# Editing a minibinder against a SnoaL-like protein

The target is a SnoaL-like domain-containing protein from Actinomycetospora.

Target sequence: MTTTTDTATVVRGIYDAFGRGDVPAVLGAFDPEIEWYESTGRIRGTYRGPQGVLDGVFVPISEEWEGFTVDTERLVSEGDVVVAVGTYRATCRATGKAMTSRFAHVWELRDGRAVRFEQIADTESFNAALS

Starting binder sequence: HLSKEELLEEFYKEIEEVAKKFFKENKLPDKEIKKFLDYYMNNLKTYLKYVPDVDEEKFKKFIDETLEIFLNVFAKWYKHMQKKKKQ

Predicted structure:
């Protein structure tokens, strides 16, 4: 019997790709019109599409932070929604300050692709490292 | 009705030709074309795995909507990482 792969498997694949630094593979999991919300740092805002997320989120993170990791600790799924809870860790290049910030990521999937992402995080810890 | 494998094979040549033209126009190394094609074809395999009842027309529509997007993000990230290596 073949079990249909579900939304949690797609999201785990995204985190696995991110963990190995494979940003094209991460972006490849997105719907072309994905809506992406960030709540922390200079990347706070809303972005649309893989290009928008690359330009507004992943490139700035790569430039501003050294050793940025996204450690997922728990995934909970219901229907087309996956919530990942975990911890960011990085060092801010400009200030030299270490950052540890708890997060929850809310993913919405459609047809095996991410159509919406919302980052909710400990903004105080995240932003404190930037200055 | 084409199988998933037949759909992938049907469009591969066109995708490769578009990628080669894009890489040339954007001064990306030829050696990176295979890497892009591996990524993009894996994305198409994922689409076919999760989307029910995909026929040729629906598959082509997905390719038309996504190929240039993923070429652009691949190129942007490649150039970004090359810039970081020189710093």
């Amino acid at each position: 019997m073949t079990t249909t792969t579900d939304t949690a498997t797609v999201v785990r694949g995204i985190y696995d790709a991110f963990g190995r630094g494979d940003v094209p593979a991460v972006l490849g999991a997105f719907d072309p019109e994905i809506e992406w919300y960030e709540s922390t740092g200079r990347i706070r805002g809303t972005y649309r599409g893989p290009q928008g997320v690359l330009d507004g989120v992943f490139v700035p993170i790569s430039e501003e932070w050294e050793g940025f990791t996204v450690d997922t600790e728990r995934l909970v799924s219901e229907g087309d929604v996956v919530v990942a809870v975990g911890t960011y860790r990085a060092t801010c290049r400009a200030t030299g300050k270490a950052m540890t910030s708890r997060f929850a990521h809310v993913w919405e999937l459609r047809d095996g692709r991410a159509v919406r992402f919302e980052q909710i995080a400990d903004t105080e810890s995240f932003n404190a490292a930037l200055s | 009705h084409l199988s998933k494998e037949e759909l992938l094979e049907e469009f591969y040549k066109e995708i490769e030709e578009v990628a080669k033209k894009f890489f040339k126009e954007n001064k990306l190394p030829d050696k990176e074309i295979k890497k892009f094609l591996d990524y993009y074809m894996n994305n198409l395999k994922t689409y076919l795995k999760y989307v029910p009842d995909v026929d040729e027309e629906k598959f082509k529509k997905f390719i038309d909507e996504t190929l240039e997007i993923f070429l652009n993000v691949f190129a942007k990230w490649y150039k970004h990482m090359q810039k970081k290596k020189k710093q």

All structures here are computed models, and all binding outcomes are predictions rather than measurements.

## Step 1

Problem: Might the binder variant p.Tyr50Arg/p.Pro52Asn be expected to bind more poorly than the reference (the best design so far, initially the starting binder)?

Solution: Yes, much poorer binding is expected. In binder helix 2, Tyr50 packs against target Val10 and Gly112. Arginine keeps Gly112 and forms a salt bridge with target Asp6, but loses Val10. Loop position 52 makes no lasting contact either way. Losing the aromatic ring or the proline's rigidity could be responsible.

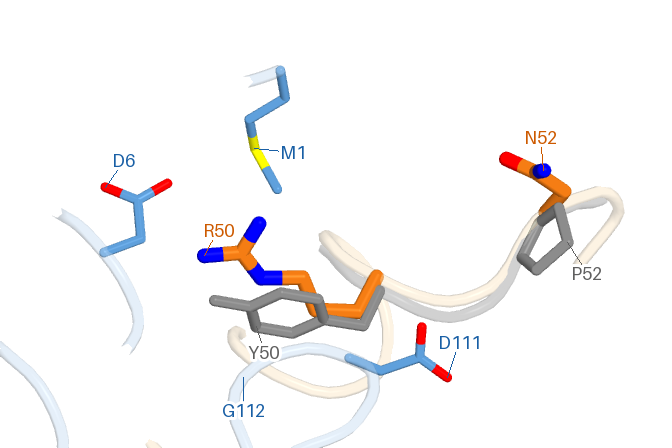
Edits p.Tyr50Arg/p.Pro52Asn near target Asp6, Asp111 and Gly112, with the old binder overlaid on the new pose, old side chains gray, new ones orange and target residues blue. Each close-up shows one of several predicted models, with close polar atoms joined by dashes; the discussion ignores those that don't recur across predictions.

## Step 2

Problem: Hypothetically, would p.Phe62Met/p.Asn72Tyr make binding worse or better?

Solution: Worse, the model predicts. In binder helix 3, Met62 lies against target Arg113 as phenylalanine does. Asn72 only grazes target Gln51, whereas tyrosine packs there and hydrogen-bonds to target Asp55. These added contacts do not explain the decline.

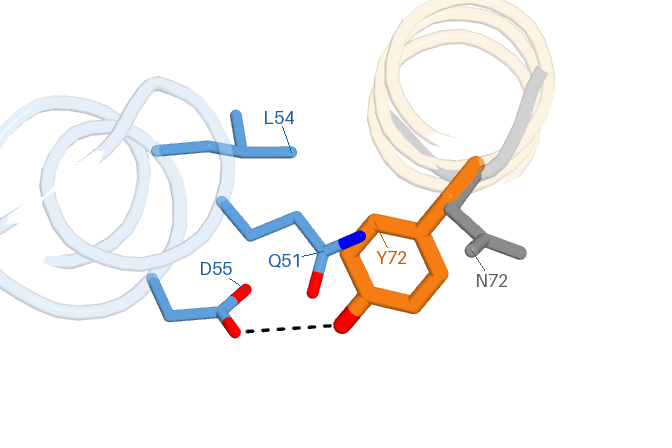
Edit p.Asn72Tyr beside target Gln51, Leu54 and Asp55.

## Step 3

Problem: Is p.Lys27Asn/p.Phe70Asp worth pursuing for binding?

Solution: Yes, it is predicted to bind better and becomes the reference. Binder loop position 27 has no stable target contact before or after. In helix 3, Phe70 rests on target Gly28 and Pro50, while aspartate merely brushes Gly28. Binder Lys76 gains packing against target Asp55. Removing a bulky ring may let the helix settle, but neither edit can be credited alone.

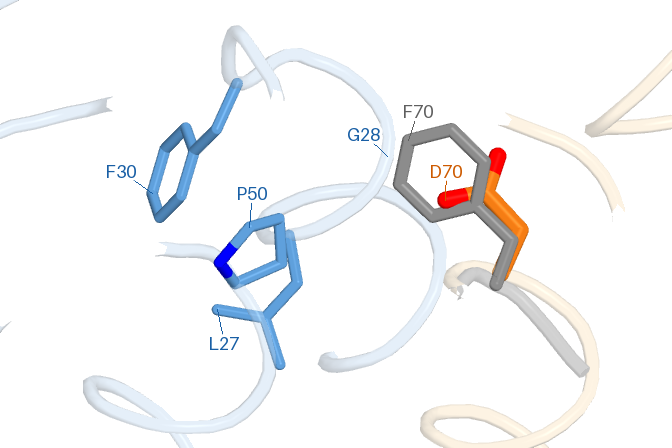
Edit p.Phe70Asp near target Leu27, Gly28, Phe30 and Pro50.

## Step 4

Problem: Rank p.Val51Tyr against the reference: which should bind more strongly?

Solution: The reference is predicted to be stronger. Val51, in the loop after binder helix 2, touches target Asp111. Tyrosine adds a hydrogen bond there, but binder Ile69 loses target Pro32. The larger side chain may shift the binder.

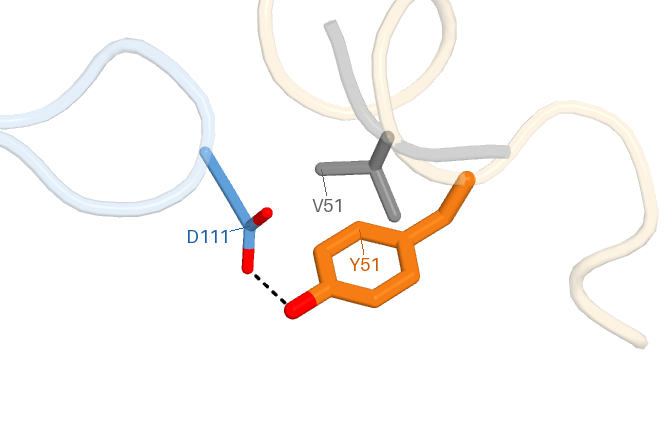
Edit p.Val51Tyr beside target Asp111.

## Step 5

Problem: If p.Asn43Tyr/p.Lys76His were made, would binding suffer?

Solution: Yes, predicted binding suffers badly. In binder helix 2, Asn43 hydrogen-bonds to the target's Gly28 backbone. Tyrosine bonds to the Phe30 backbone instead and spreads over target Gly28, Ala29 and Arg113. In helix 3, histidine trades Lys76's salt bridge with target Asp55 for hydrogen bonds to Gln51 and Asp55. Binder Ile69 also loses target Pro32. Either crowding or lost charge pairing could matter.

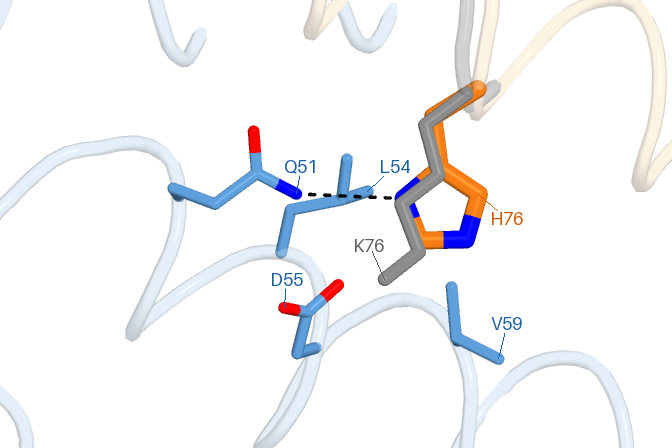
Edit p.Lys76His among target Gln51, Leu54, Asp55 and Val59.

## Step 6

Problem: Might p.Asp70Asn/p.Phe74Tyr be expected to bind more poorly?

Solution: No; binding should be similar, so the reference stays. Binder position 70 still skims target Gly28, and either ring at 74 covers target Pro24, although binder Lys76 loses its packing on target Asp55. The charge at 70 seems dispensable.

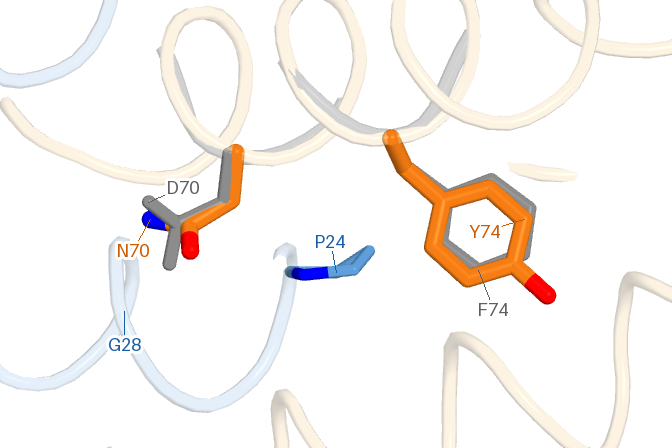
Edits p.Asp70Asn/p.Phe74Tyr near target Pro24 and Gly28.

## Step 7

Problem: Hypothetically, would p.Asn72Tyr alone weaken or strengthen binding?

Solution: It is predicted to weaken binding. Tyrosine again turns a glancing contact with target Gln51 into packing, this time without bonding to Asp55. The contacts offer no explanation, but this edit could account for the decline in step 2.

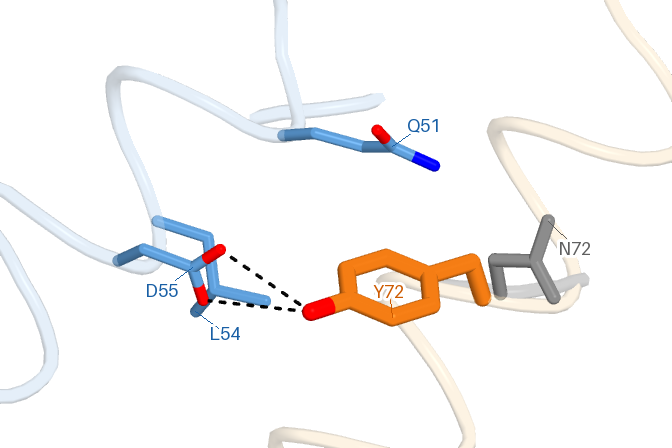
Edit p.Asn72Tyr near target Gln51, Leu54 and Asp55.

## Step 8

Problem: Does p.Asn43Gln/p.Tyr50Leu merit pursuing for binding?

Solution: No, its predicted binding is worse. The longer Gln43 still touches target Gly28 but loses the backbone hydrogen bond. Binder Tyr50 now spans target Asp6, Val10, Asp111 and Gly112, whereas leucine reaches only Asp6 and Gly112. Both losses plausibly contribute.

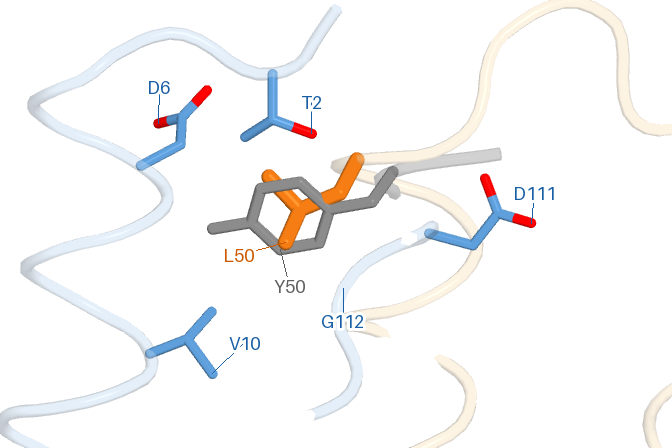
Edit p.Tyr50Leu near target Asp6, Val10, Asp111 and Gly112.

## Step 9

Problem: Which should bind more strongly, p.Ile69Phe or the reference?

Solution: The reference, by a wide predicted margin. Ile69, in binder helix 3, nestles against target Pro32 and Pro50. With phenylalanine, the model cannot place the binder reliably. The rigid prolines probably leave too little room for an aromatic ring.

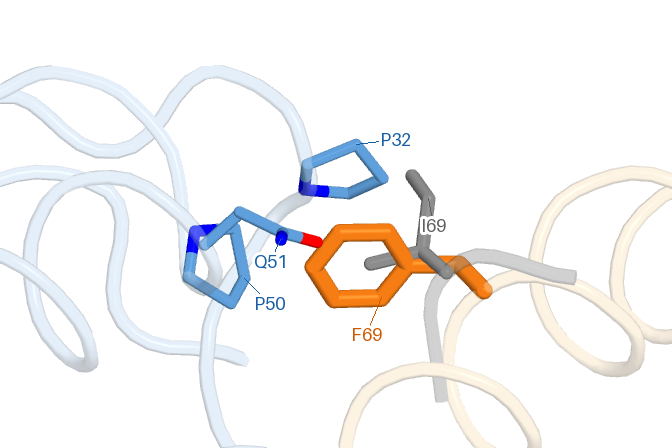
Edit p.Ile69Phe near target Pro32, Pro50 and Gln51.

## Step 10

Problem: Would binding suffer if p.Asp70Leu were made?

Solution: No, it is expected to hold steady, and the edit is not kept. Leucine sits more fully on target Gly28, but packing disappears between binder Ile69 and target Pro32, and between binder Lys76 and target Asp55. Position 70 seems to tolerate both polar and aliphatic residues of moderate size.

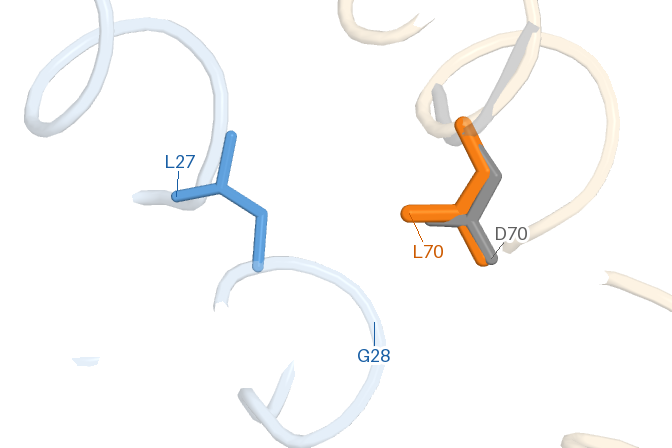
Edit p.Asp70Leu beside target Leu27 and Gly28.

## Step 11

Problem: Might poorer binding be expected from p.Thr46Ile?

Solution: No; it should bind better, and it becomes the reference. Thr46, in binder helix 2, hardly reaches target Gly112, while isoleucine packs against it. Glycine leaves its backbone exposed, and a slightly larger nonpolar side chain probably covers that surface better.

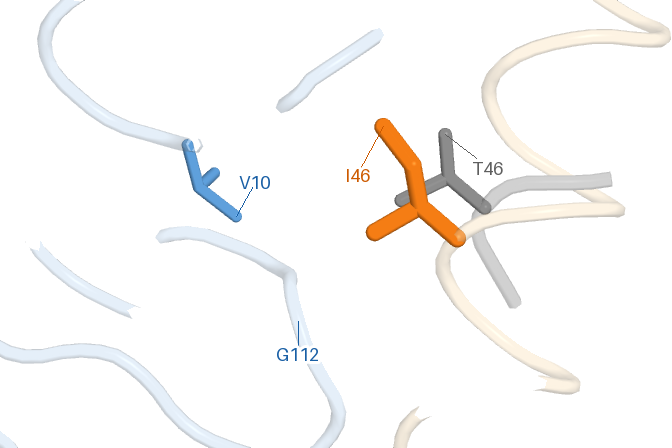
Edit p.Thr46Ile near target Val10 and Gly112.

## Step 12

Problem: Hypothetically, would p.Ile69Tyr/p.Phe74Ile make this a worse binder or a better one?

Solution: Far worse, by prediction. In the reference, Ile69 meets target Pro32 and Pro50, and Phe74 covers target Pro24. The variant's placement is too uncertain to assign contacts. Given step 9, a ring at 69 may suffice to explain this, leaving the effect of Ile74 unknown.

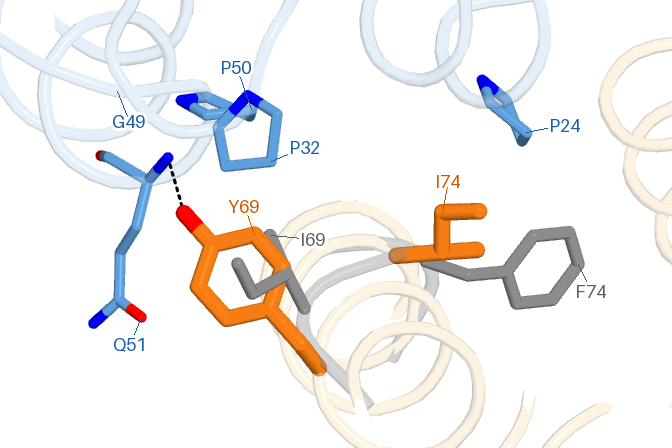
Edits p.Ile69Tyr/p.Phe74Ile near target Pro24, Pro32 and Pro50.

## Step 13

Problem: Is p.Tyr50Gln/p.His80Leu worth taking further for binding?

Solution: No, it is predicted to bind much worse, with no dependable docked structure. Binder Tyr50 now supplements its packing with a hydrogen bond to the target's Asp6 backbone. His80, in binder helix 3, contacts target Val59, Ser62 and Glu63 and hydrogen-bonds to Ser62. Each edit removes a ring that both packs and bonds, so either could be costly.

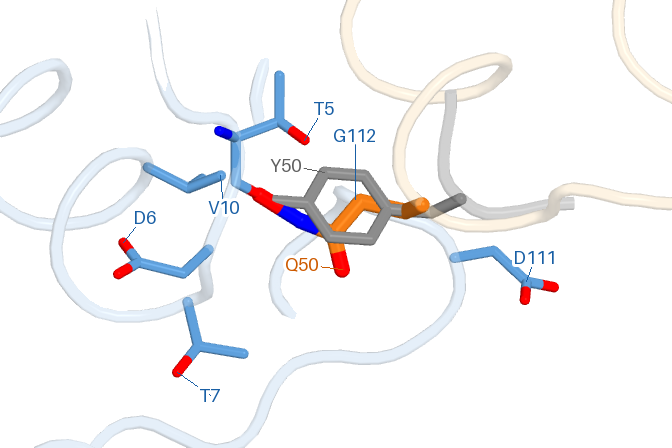
Edit p.Tyr50Gln near target Asp6, Val10, Asp111 and Gly112.

## Step 14

Problem: Rank p.Tyr47His against the reference: which should bind more tightly?

Solution: Neither; they look equivalent in the model, so the reference stays. In binder helix 2, either ring rests on target Asp111. Histidine adds a hydrogen bond to its backbone, and binder Glu65 gains contact with target Pro32, without evident benefit.

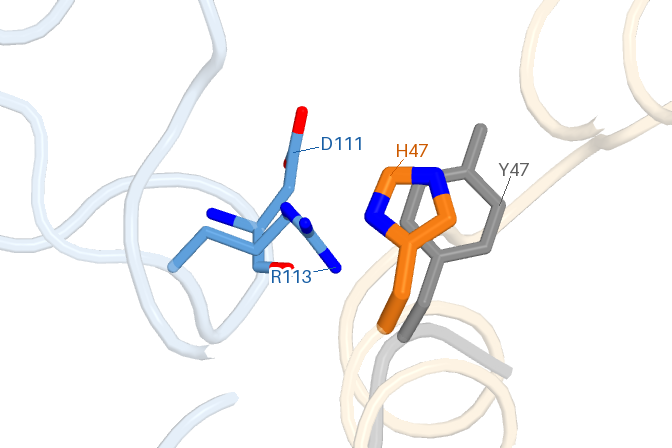
Edit p.Tyr47His beside target Asp111 and Arg113.

## Step 15

Problem: If p.Trp77Ile were made, would binding suffer?

Solution: Yes, severely, according to the prediction. Trp77, in binder helix 3, covers a largely hydrophobic patch formed by target Val23, Pro24, Leu54, Phe58, Val59 and Ser62. Isoleucine yields no convincing bound arrangement. Though also hydrophobic, it is probably too small to replace the broad indole ring.

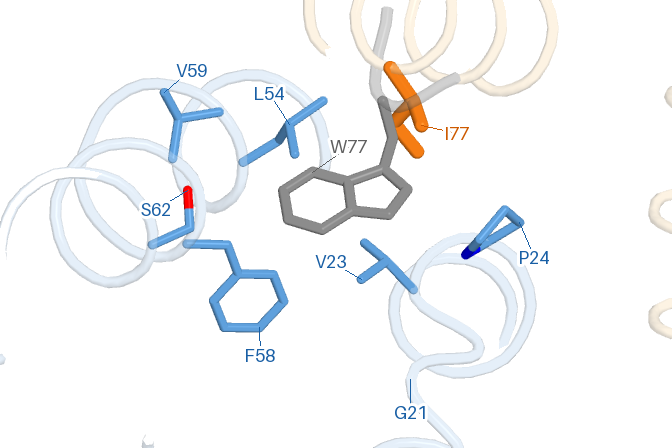
Edit p.Trp77Ile amid target Val23, Pro24, Leu54, Phe58, Val59 and Ser62.

## Step 16

Problem: Might p.His80Lys be expected to bind more poorly?

Solution: Yes, much poorer binding is expected, and the binder's position becomes uncertain. Lysine could in principle pair with target Glu63, but its flexible chain presumably cannot reproduce histidine's compact fit against target Val59 and hydrogen bond to Ser62.

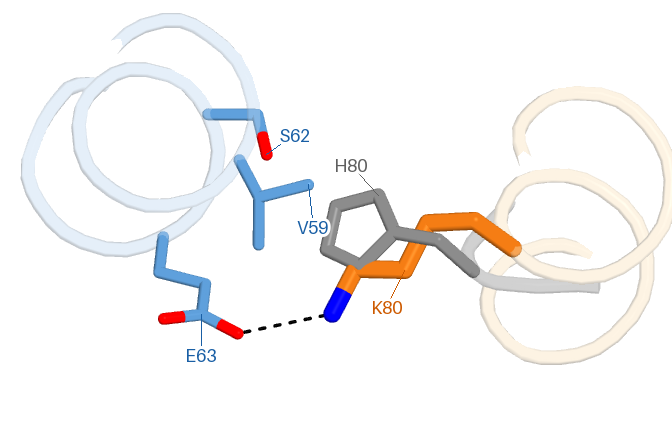
Edit p.His80Lys near target Val59, Ser62 and Glu63.

## Step 17

Problem: Hypothetically, would p.Lys35His/p.Lys49Asp hinder binding or help it?

Solution: It is predicted to help, and this variant becomes the reference. Both positions lie in binder helix 2. Lys35 scarcely meets target Asp22, whereas histidine hydrogen-bonds to it. Asp49 gives up lysine's salt bridge with target Asp6 but packs against Thr4 and hydrogen-bonds to Thr5. Binder Glu65 also gains target Pro32. Shorter side chains may hold these polar contacts more steadily, though their separate effects are unknown.

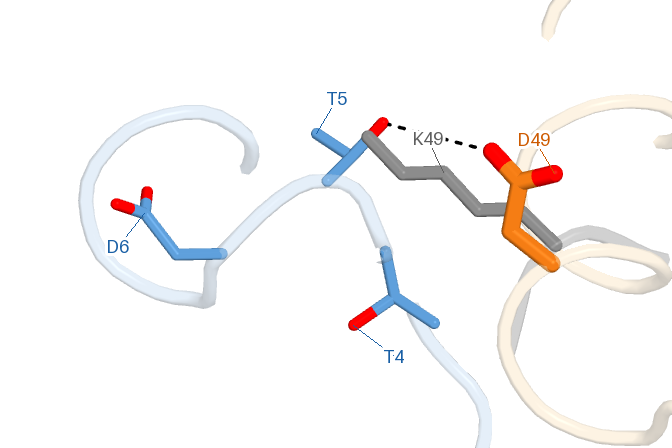
Edit p.Lys49Asp beside target Thr4, Thr5 and Asp6.

## Step 18

Problem: Is p.Asn43Leu worth pursuing for binding?

Solution: No, predicted binding falls sharply. Leucine packs against target Gly28 and Ala29 but cannot replace asparagine's backbone hydrogen bond. Binder Ile46 loses target Gly112, and binder Asp49 and Tyr50 lose their bonds to target Thr5. Tyr50 gains contacts with target Thr7 and Asp80. Asn43's bond, also lost with tyrosine and glutamine, may keep helix 2 aligned.

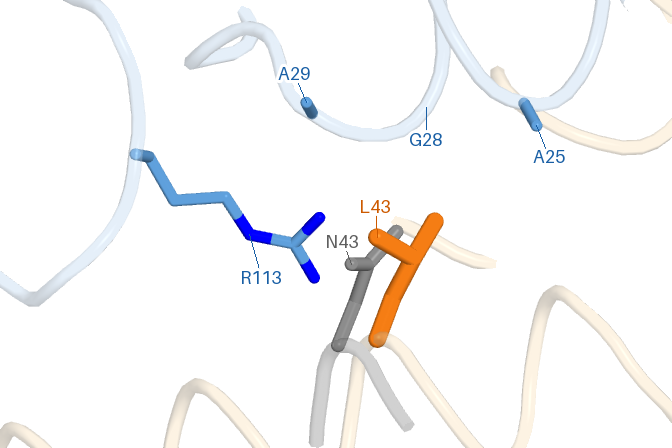
Edit p.Asn43Leu near target Ala25, Gly28, Ala29 and Arg113.

## Step 19

Problem: Between p.Phe62Leu/p.Glu65Asp and the reference, which should bind more strongly?

Solution: Neither; predicted binding is about equal, so the reference stays. In binder helix 3, Leu62 preserves packing on target Arg113. Asp65 avoids glutamate's close approach to the like-charged target Glu33, but loosens contact with Pro32. Binder Thr66 takes over from Ile69 against target Pro32, while binder His35 and Tyr50 gain contacts with target Asp22 and Asp6, respectively. The changes seem to balance.

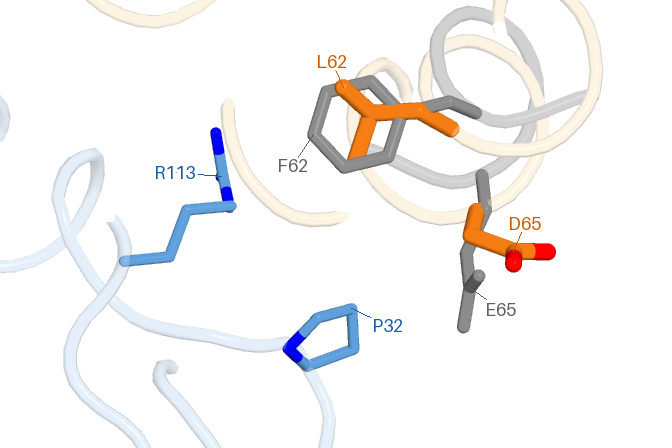
Edits p.Phe62Leu/p.Glu65Asp near target Pro32 and Arg113.

## What this target wants from a binder

The best design comes from step 17 and carries p.Lys27Asn/p.Lys35His/p.Thr46Ile/p.Lys49Asp/p.Phe70Asp. It is predicted to bind far better than the starting binder, with a confidently modeled interface.

Final binder sequence: HLSKEELLEEFYKEIEEVAKKFFKENNLPDKEIKHFLDYYMNNLKIYLDYVPDVDEEKFKKFIDETLEIDLNVFAKWYKHMQKKKKQ

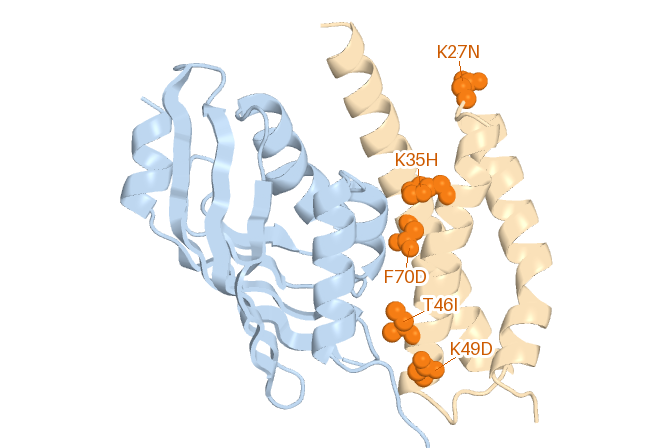
The final complex, with the target pale blue, the binder pale orange and side chains that differ from the start as orange spheres.

On binder helix 3, the predictions favor a broad aromatic Trp77 over the target's hydrophobic patch, a hydrogen-bonding His80 beside target Ser62, and a branched aliphatic Ile69 against target Pro32 and Pro50. Binder Lys76 pairs with target Asp55 and Phe74 covers target Pro24, though neither is tested alone.

On helix 2, they favor a short hydrogen-bond donor, Asn43, at the target's Gly28 backbone and nonpolar Ile46 against target Gly112. Every variant lacking binder Tyr50 fares worse, although each carries another edit. Binder His35 and Asp49 are favored as a pair, bonding to target Asp22 and Thr5. Binder positions 47, 62 and 70 appear more tolerant.

The predictions argue against aromatic rings at binder position 69, tyrosine at 51 or 72, a smaller residue at 77, lysine at 80, and giving up Asn43's hydrogen bond for extra packing. Added contacts often bring no predicted gain, so an edit is best judged by the fit of the whole interface.